The target was a hemerythrin-like domain-containing protein from Alphaproteobacteria. The site was a largely helical surface, and the starting binder was a 74-residue minibinder with three helices.

Target sequence: MELPIMRRIVPQLKHDHAELKAVLEEVRRQGIGTTGGRQTLLAARALFVDHIRREDEEFYPDYRRLARQDPLRAATADQFSQEMVALGGQILAFFDKYKDGGSGIEFAVDFGRMSALLQSRWHKEEAILYARYEEMAMRSAA

Starting binder: REPTPAERARLAALAEEFTRVVTIRRLYPGRGGADDRRIRRLYRALRREFAAYDFTARDYRALDRALREARRRR

Computed backbone of the complex, before any changes:
Amino acid sequence: MELPIMRRIVPQLKHDHAELKAVLEEVRRQGIGTTGGRQTLLAARALFVDHIRREDEEFYPDYRRLARQDPLRAATADQFSQEMVALGGQILAFFDKYKDGGSGIEFAVDFGRMSALLQSRWHKEEAILYARYEEMAMRSAA
Amino acid sequence: REPTPAERARLAALAEEFTRVVTIRRLYPGRGGADDRRIRRLYRALRREFAAYDFTARDYRALDRALREARRRR
Repeated sequence: MELPIMRRIVPQLKHDHAELKAVLEEVRRQGIGTTGGRQTLLAARALFVDHIRREDEEFYPDYRRLARQDPLRAATADQFSQEMVALGGQILAFFDKYKDGGSGIEFAVDFGRMSALLQSRWHKEEAILYARYEEMAMRSAA
Repeated sequence: REPTPAERARLAALAEEFTRVVTIRRLYPGRGGADDRRIRRLYRALRREFAAYDFTARDYRALDRALREARRRR
């Protein structure tokens, strides 16, 4: 019963991705021309900020600690982190642009771009970054 | 003329799909011909619908931006 929940950072981050995907699909379905759609967009923004904070405050520091003597793996974290700064800014700008509504066509154009960028990023995180973290964490615990 | 709400929803869905596929094609340029054929079909459909209706300046700039981006990589 007393399993350390915080030692399961990768499952939590993957859950964040799935939750964000579902909430963003709900925004698409409702549209930003409705109160419900705008409320869902605001919820998506809050989830995104919480997810990034969890990565910055928990995941990356521990990854870099585990990779201290492995320059190739440390470089992976640096690359992913640099790319996320730029992407994160674009995603937050997208949320802020439409928080009070806007053109449905303009939203659709921006949503398609941002959805593709997020999907690509989350795939790379789960296939490369998170997998490497788990490998290092297992070796450290052995 | 302005699109009805149903026509606007359809155009929005088309515009979203177009930008999604163009973005994926730019992220993974080695994926080849299926994406290119889909982009061309979506581009033609979007151009046809774009010409059939009056859009706001904001809508027009958004669509034009997406179309220019696709052409730049072609």

The site ran from target S103, in a loop, along a helix to S120, and also included R28. All structures were predicted, and every effect came from comparing modelled interfaces, with nothing measured. Each mutant was made from the working design, the best up to that point, and compared with it. Swaps always refer to the binder.

A62→F replaced a small helix 3 residue that lay against target E106. Predicted affinity was much lower. The phenylalanine still touched E106, but binder R58 no longer packed on target S103 and E106, and binder D59 lost its hydrogen bond to S103. The ring probably needed more room than was available and displaced its neighbours.

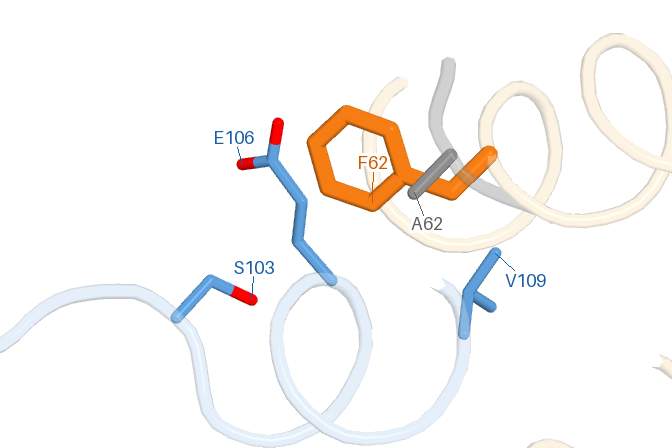
A62→F near target S103, E106 and V109, with the old side chain gray, the new one orange and target residues blue. Only one of the repeated predictions is pictured each time, with dashes for its possible hydrogen bonds; some don't hold up in repeat predictions, and the text doesn't count them.

In E16→F/T19→V/D59→Y/R65→N, the old E16 had packed on target R28, A108 and F111 and formed a salt bridge with R28. T19 had hydrogen-bonded to the backbone of target V109, D59 to target S103, and R65 had paired with target D110. The set was expected to hurt. F16 reached further, to target G112 and S115, but all four polar links disappeared, which the added packing apparently could not offset.

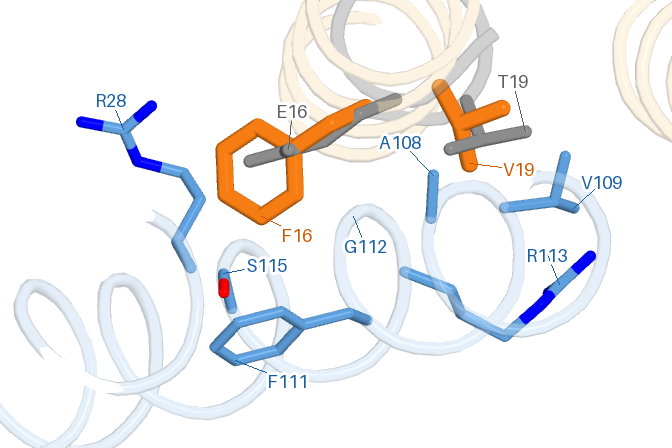
E16→F and T19→V beside target R28, A108, V109, F111, G112, R113 and S115.

R65→P removed an arginine that paired with target D110 while sitting near the like charge of target K97. This was expected to hurt badly, and the mutant could not be placed reliably on the target. Proline lacks a backbone amide hydrogen and likely disrupted helix 3.

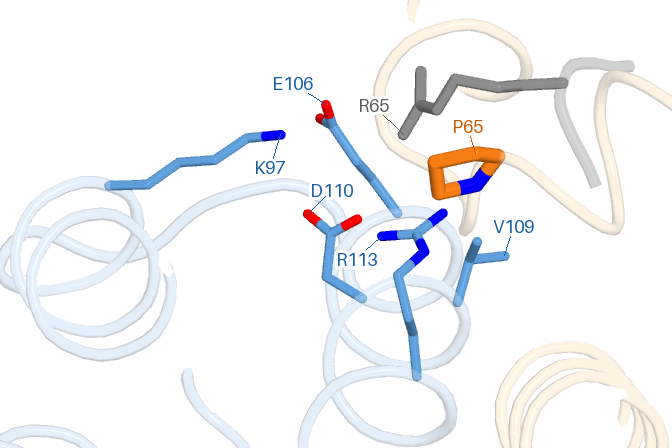
R65→P laid onto the earlier pose, with target K97, E106, V109, D110 and R113.

L27→D altered a helix 1 leucine that rested on target L117. Predicted affinity fell steeply. The aspartate only grazed target L117 and S120, and binder T19 lost its hydrogen bond. A short, charged side chain that favors water was presumably a poor partner for the target leucine.

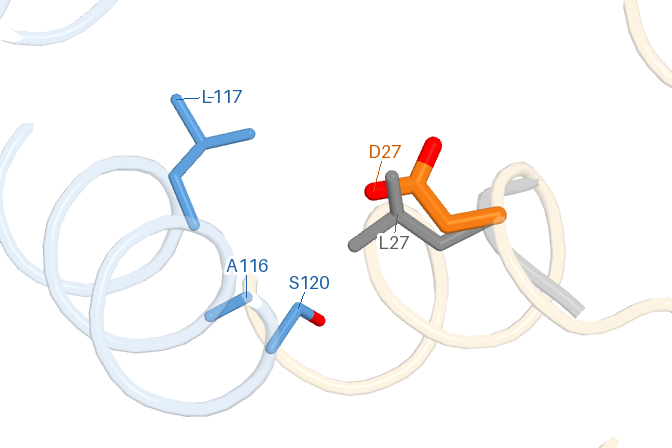
L27→D with target A116, L117 and S120.

E16→Q/L63→I/R65→K/A66→D changed the salt-bridge partners of target R28 and D110, along with L63, which touched target I105, and A66, which touched target V109. The mutant had far lower predicted affinity. Q16 kept its packing, but both salt bridges went, and I63 shifted to V109. D66 paired with target R113 yet gave up V109, suggesting that one new charge pair was insufficient compensation.

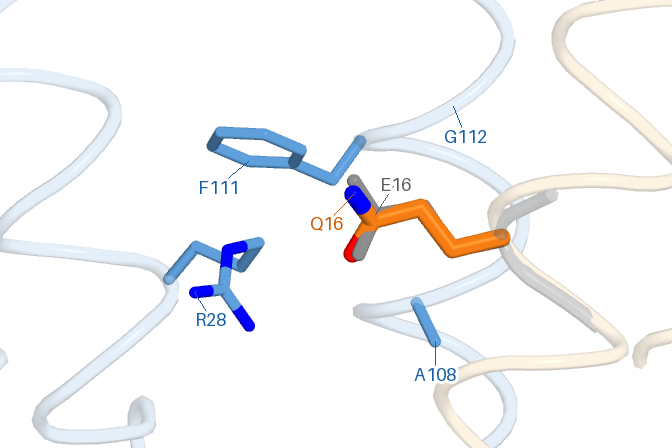
E16→Q with target R28, A108, F111 and G112.

E16→Q/T19→Q/T23→I/F55→V involved three helix 1 residues: E16 by target R28, T19 on target V109 and G112, and T23 on target R113, A116 and L117. F55, in a loop, had no consistent contact. Together the swaps were expected to hurt greatly. The modelled arrangement was too uncertain to assign blame.

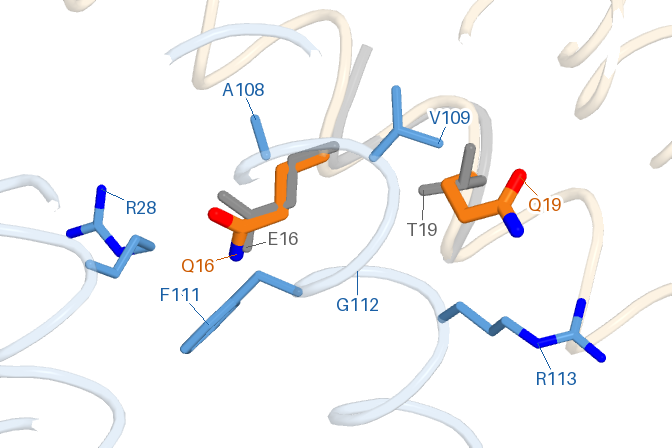
E16→Q and T19→Q near target R28, A108, V109, F111, G112 and R113.

For L11→E/E16→D/T23→N/L63→Y, the outgoing L11 had brushed target I105, L63 had packed on it, and E16 and T23 had lain by target F111 and L117, respectively. Predicted affinity was far lower, with no dependable binding geometry. Added polarity next to I105 and L117 may have contributed.

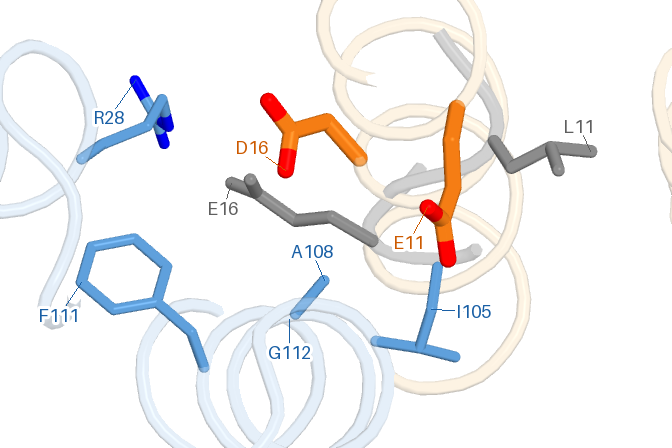
E16→D and L11→E laid onto the earlier pose, with target R28, I105, A108, F111 and G112.

L11→D/T19→S/Y43→L/R58→E replaced the leucine near target I105, the threonine on target V109, a helix 2 tyrosine without lasting target contact, and the arginine paired with target E106. A large drop in predicted affinity followed. No trustworthy complex emerged, so the contacts offered no explanation.

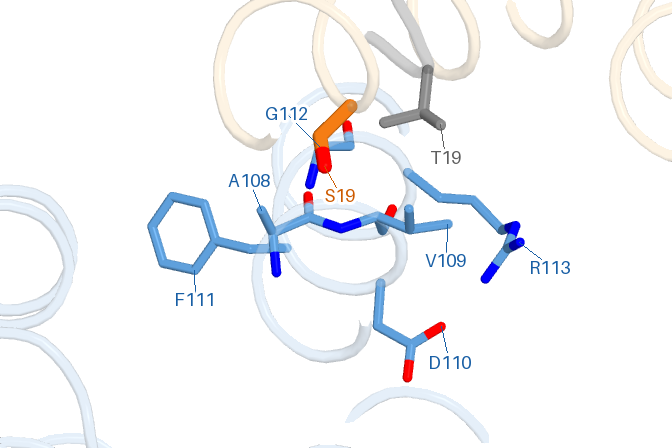
T19→S laid onto the earlier pose, with target A108, V109, D110, F111, G112 and R113.

L11→F/E16→V/D59→Q/R65→V changed the light contact with target I105 and the polar partners of target R28, S103 and D110. The combination was expected to hurt considerably. F11 packed on I105, V16 retained target A108 and F111, and binder R20 gained a hydrogen bond to target S115. However, the three original polar links vanished and binder R58 and Y28 lost packing, perhaps loosening both ends of the interface.

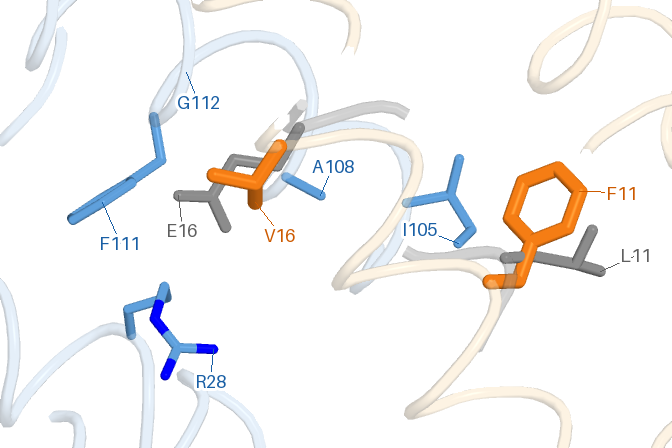
E16→V and L11→F with target R28, I105, A108, F111 and G112.

T19→Y/L27→N/Y28→T/D59→I took away residues that had touched target V109, L117, S120 and S103, in that order. Predicted affinity dropped sharply. The binder adopted another orientation, with Y19 on target R113, I59 on target E106 and V109, and N27 and T28 out of regular contact. Losing anchors at both ends may have let it slide.

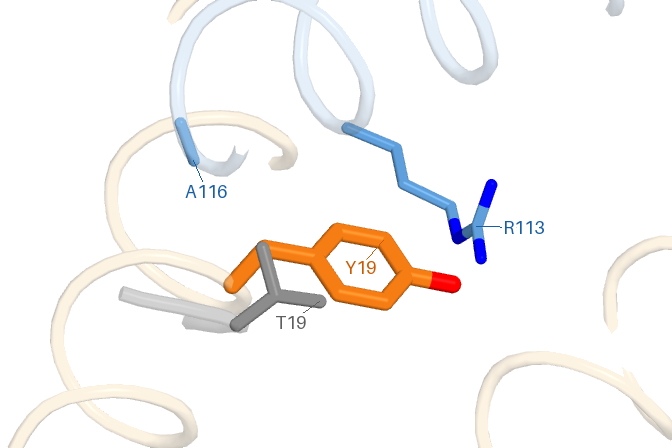
T19→Y with target R113 and A116, the old binder laid onto the new pose.

In L11→T/T23→A/L27→Y/R58→E, L11 had been near target I105, T23 and L27 had shared target L117, and R58 had paired with target E106. These swaps were expected to hurt severely. The complex was poorly defined, although shrinking one L117 partner while enlarging the other could have spoiled the fit.

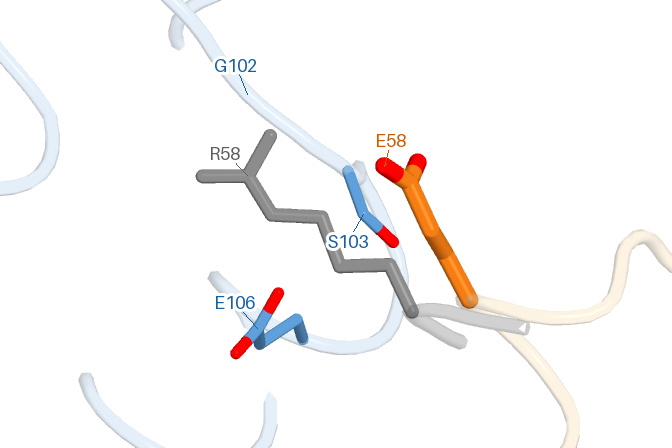
R58→E with target G102, S103 and E106.

T23→I, on its own, changed the threonine lying on target R113, A116 and L117. Predicted affinity was higher, and this mutant became the working design. Isoleucine kept all three contacts, while binder T19 lost its backbone hydrogen bond and gained packing on R113. Exchanging a hydroxyl for more hydrocarbon probably suited the nonpolar patch formed by A116 and L117. The same swap had appeared in an earlier unfavorable set, where its companions evidently masked any benefit.

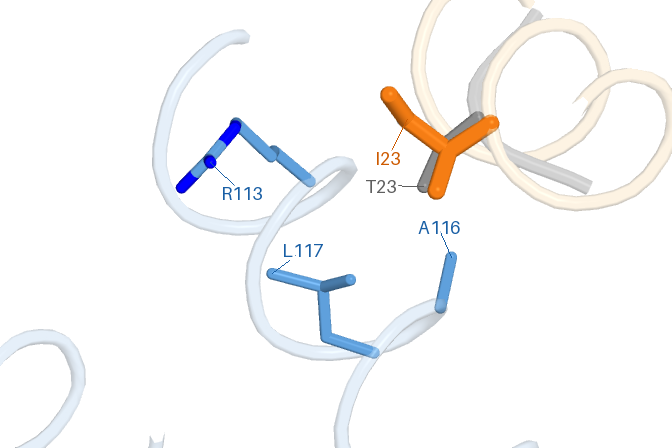
T23→I against target R113, A116 and L117.

A15→L/E16→V/T19→M/R20→Q reworked the middle of helix 1. A15 had scarcely reached target V109, E16 had paired with target R28, T19 had covered target V109, G112 and R113, and R20 had lain on target G112 and A116. The set was expected to help, and all four swaps joined I23 in the working design. L15 spanned target I105, A108 and V109, V16 and M19 kept their predecessors' packing partners, and Q20 added a hydrogen bond to target S115. Binder F50 also reached I105. Broader nonpolar coverage may have outweighed the lost salt bridges to target R28 and D110, though no single swap could be credited.

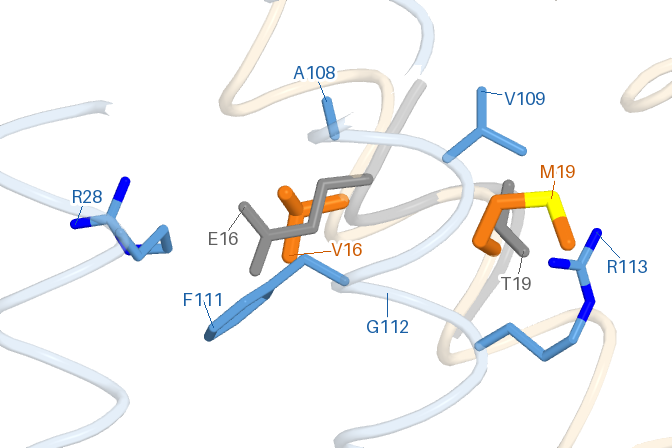
E16→V and T19→M with target R28, A108, V109, F111, G112 and R113.

L15→F/Q20→Y/Y28→N/E69→Y replaced the leucine over target I105, A108 and V109, the hydrogen-bond partners of target S115 and S120, and a glutamate now paired with target R113. Predicted affinity was lower, so the working design stood. F15 kept the same neighbours, Y20 packed on target S115, A116 and Q119, and Y69 hydrogen-bonded to R113. The hydrogen bonds to S115, S120 and target S103 were all lost, a plausible cost that the new rings did not repay.

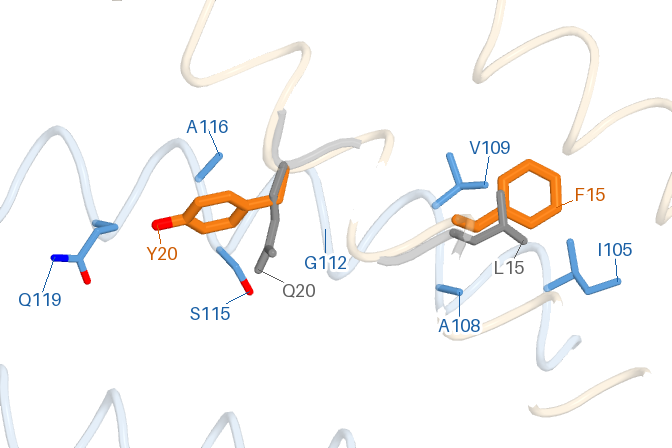
Q20→Y and L15→F with target I105, A108, V109, G112, S115, A116 and Q119.

V16→T/I24→V/R58→E/E69→Q altered the valine on target R28, A108 and F111, an isoleucine skimming target A116, and the partners of target E106 and R113. Predicted affinity was about the same, and the swaps were not kept. T16 hydrogen-bonded to the A108 backbone and touched target G112. Both salt bridges were lost and E58 sat near the like-charged E106, so these charge pairs seemed dispensable here.

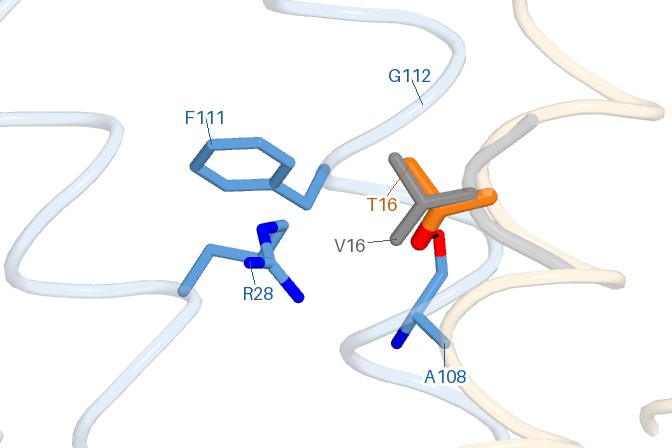
V16→T with target R28, A108, F111 and G112.

L15→T shortened the side chain covering target I105, A108 and V109. It was expected to make little difference and was not adopted. Threonine held A108 and V109 but not I105, suggesting that this reach was unnecessary, perhaps because binder L11, F50 and D59 also covered I105.

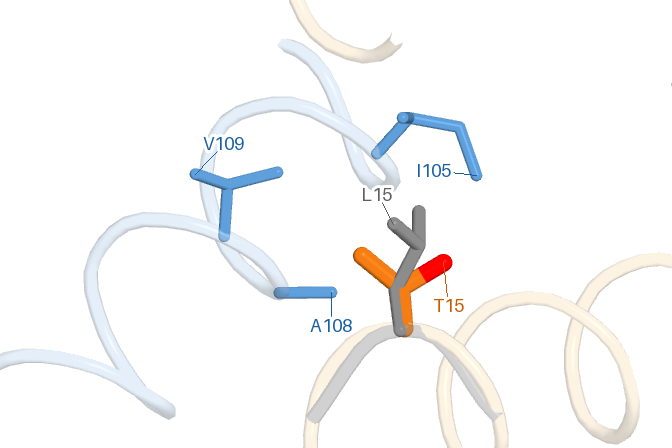
L15→T with target I105, A108 and V109.

L11→H/V16→G/M19→L/E69→R changed residues packed on target I105, F111 and V109, respectively, and the glutamate paired with target R113. Much lower predicted affinity resulted, and the binder's position was uncertain. Glycine could have weakened helix 1 and left F111 uncovered, while R69 may have repelled R113.

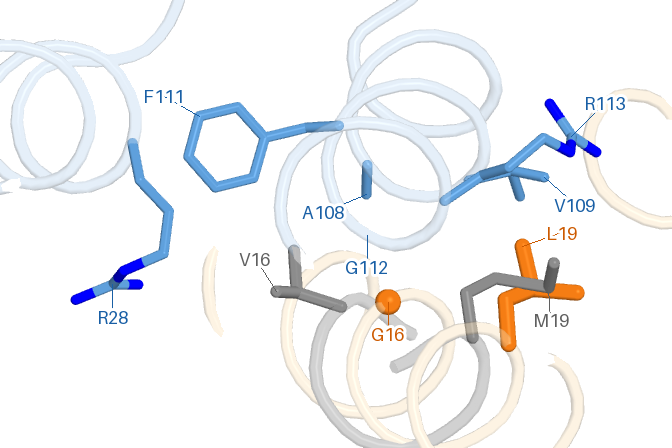
V16→G and M19→L laid onto the earlier pose, with target R28, A108, V109, F111, G112 and R113.

R58→T removed the arginine that lay on target S103 and paired with target E106. Predicted affinity was essentially unchanged, leaving the working design in place. Threonine hardly reached either residue, while binder R65 regained its salt bridge to target D110. The R58 charge pair apparently added little, as is common for exposed salt bridges competing with water.

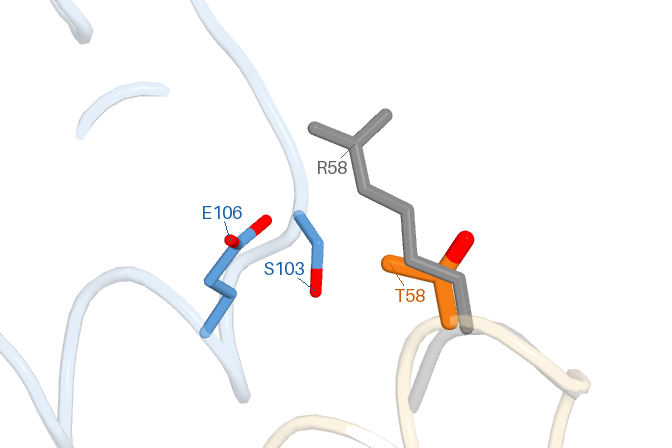
R58→T with target S103 and E106.

L11→A/L15→V/V16→E/D36→Q changed two leucines on target I105, the valine by target R28, A108 and F111, and a helix 2 aspartate with no persistent contact. The set was expected neither to help nor to hurt, and was left out. A11 and V15 largely withdrew from I105, but binder A62 met it, and E16 restored the R28 salt bridge. These gains and losses may have balanced.

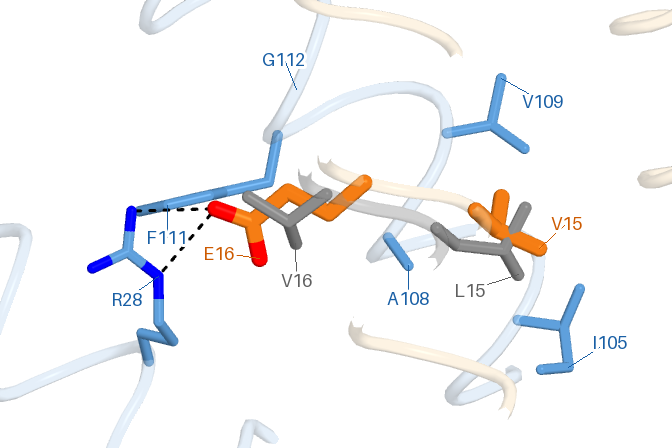
V16→E and L15→V with target R28, I105, A108, V109, F111 and G112.

The best design overall carried A15→L/E16→V/T19→M/R20→Q/T23→I. Its interface was modelled with confidence, and its predicted affinity was higher than that of the starting binder.

Final binder: REPTPAERARLAALLVEFMQVVIIRRLYPGRGGADDRRIRRLYRALRREFAAYDFTARDYRALDRALREARRRR

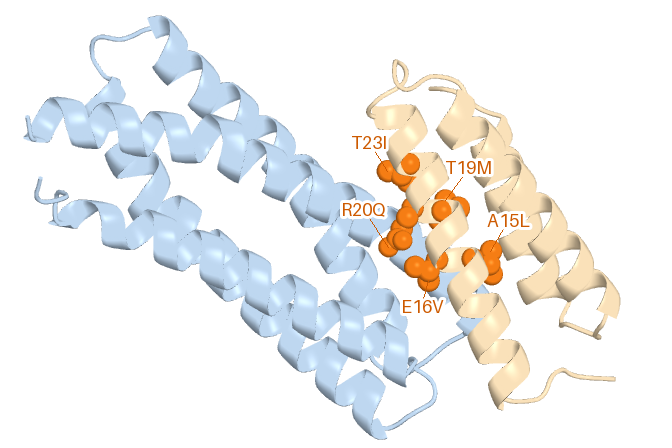
The final complex, with the target pale blue, the binder pale orange and side chains that differ from the start as orange spheres.

Overall, the predictions favored a largely nonpolar face on binder helix 1, laid along target I105, A108, V109, F111, G112, A116 and L117. Isoleucine at binder position 23 was the only swap expected to help in isolation. Methionine at 19 and glutamine at 20 arrived within a favorable group, while 15 accepted leucine, threonine or valine, and 16 accepted valine, threonine or glutamate, in the combinations tried. Binder Y28 and D59 supplied hydrogen bonds to target S120 and S103, and every mutant replacing either had lower predicted affinity, though always alongside other swaps. The salt bridges from binder 16, 58 and 69 appeared optional once helix 1 was repacked. The predictions favored keeping binder position 62 small and 27 a leucine, and avoiding a bulky ring at 62, an acid at 27 and proline at 65 in helix 3.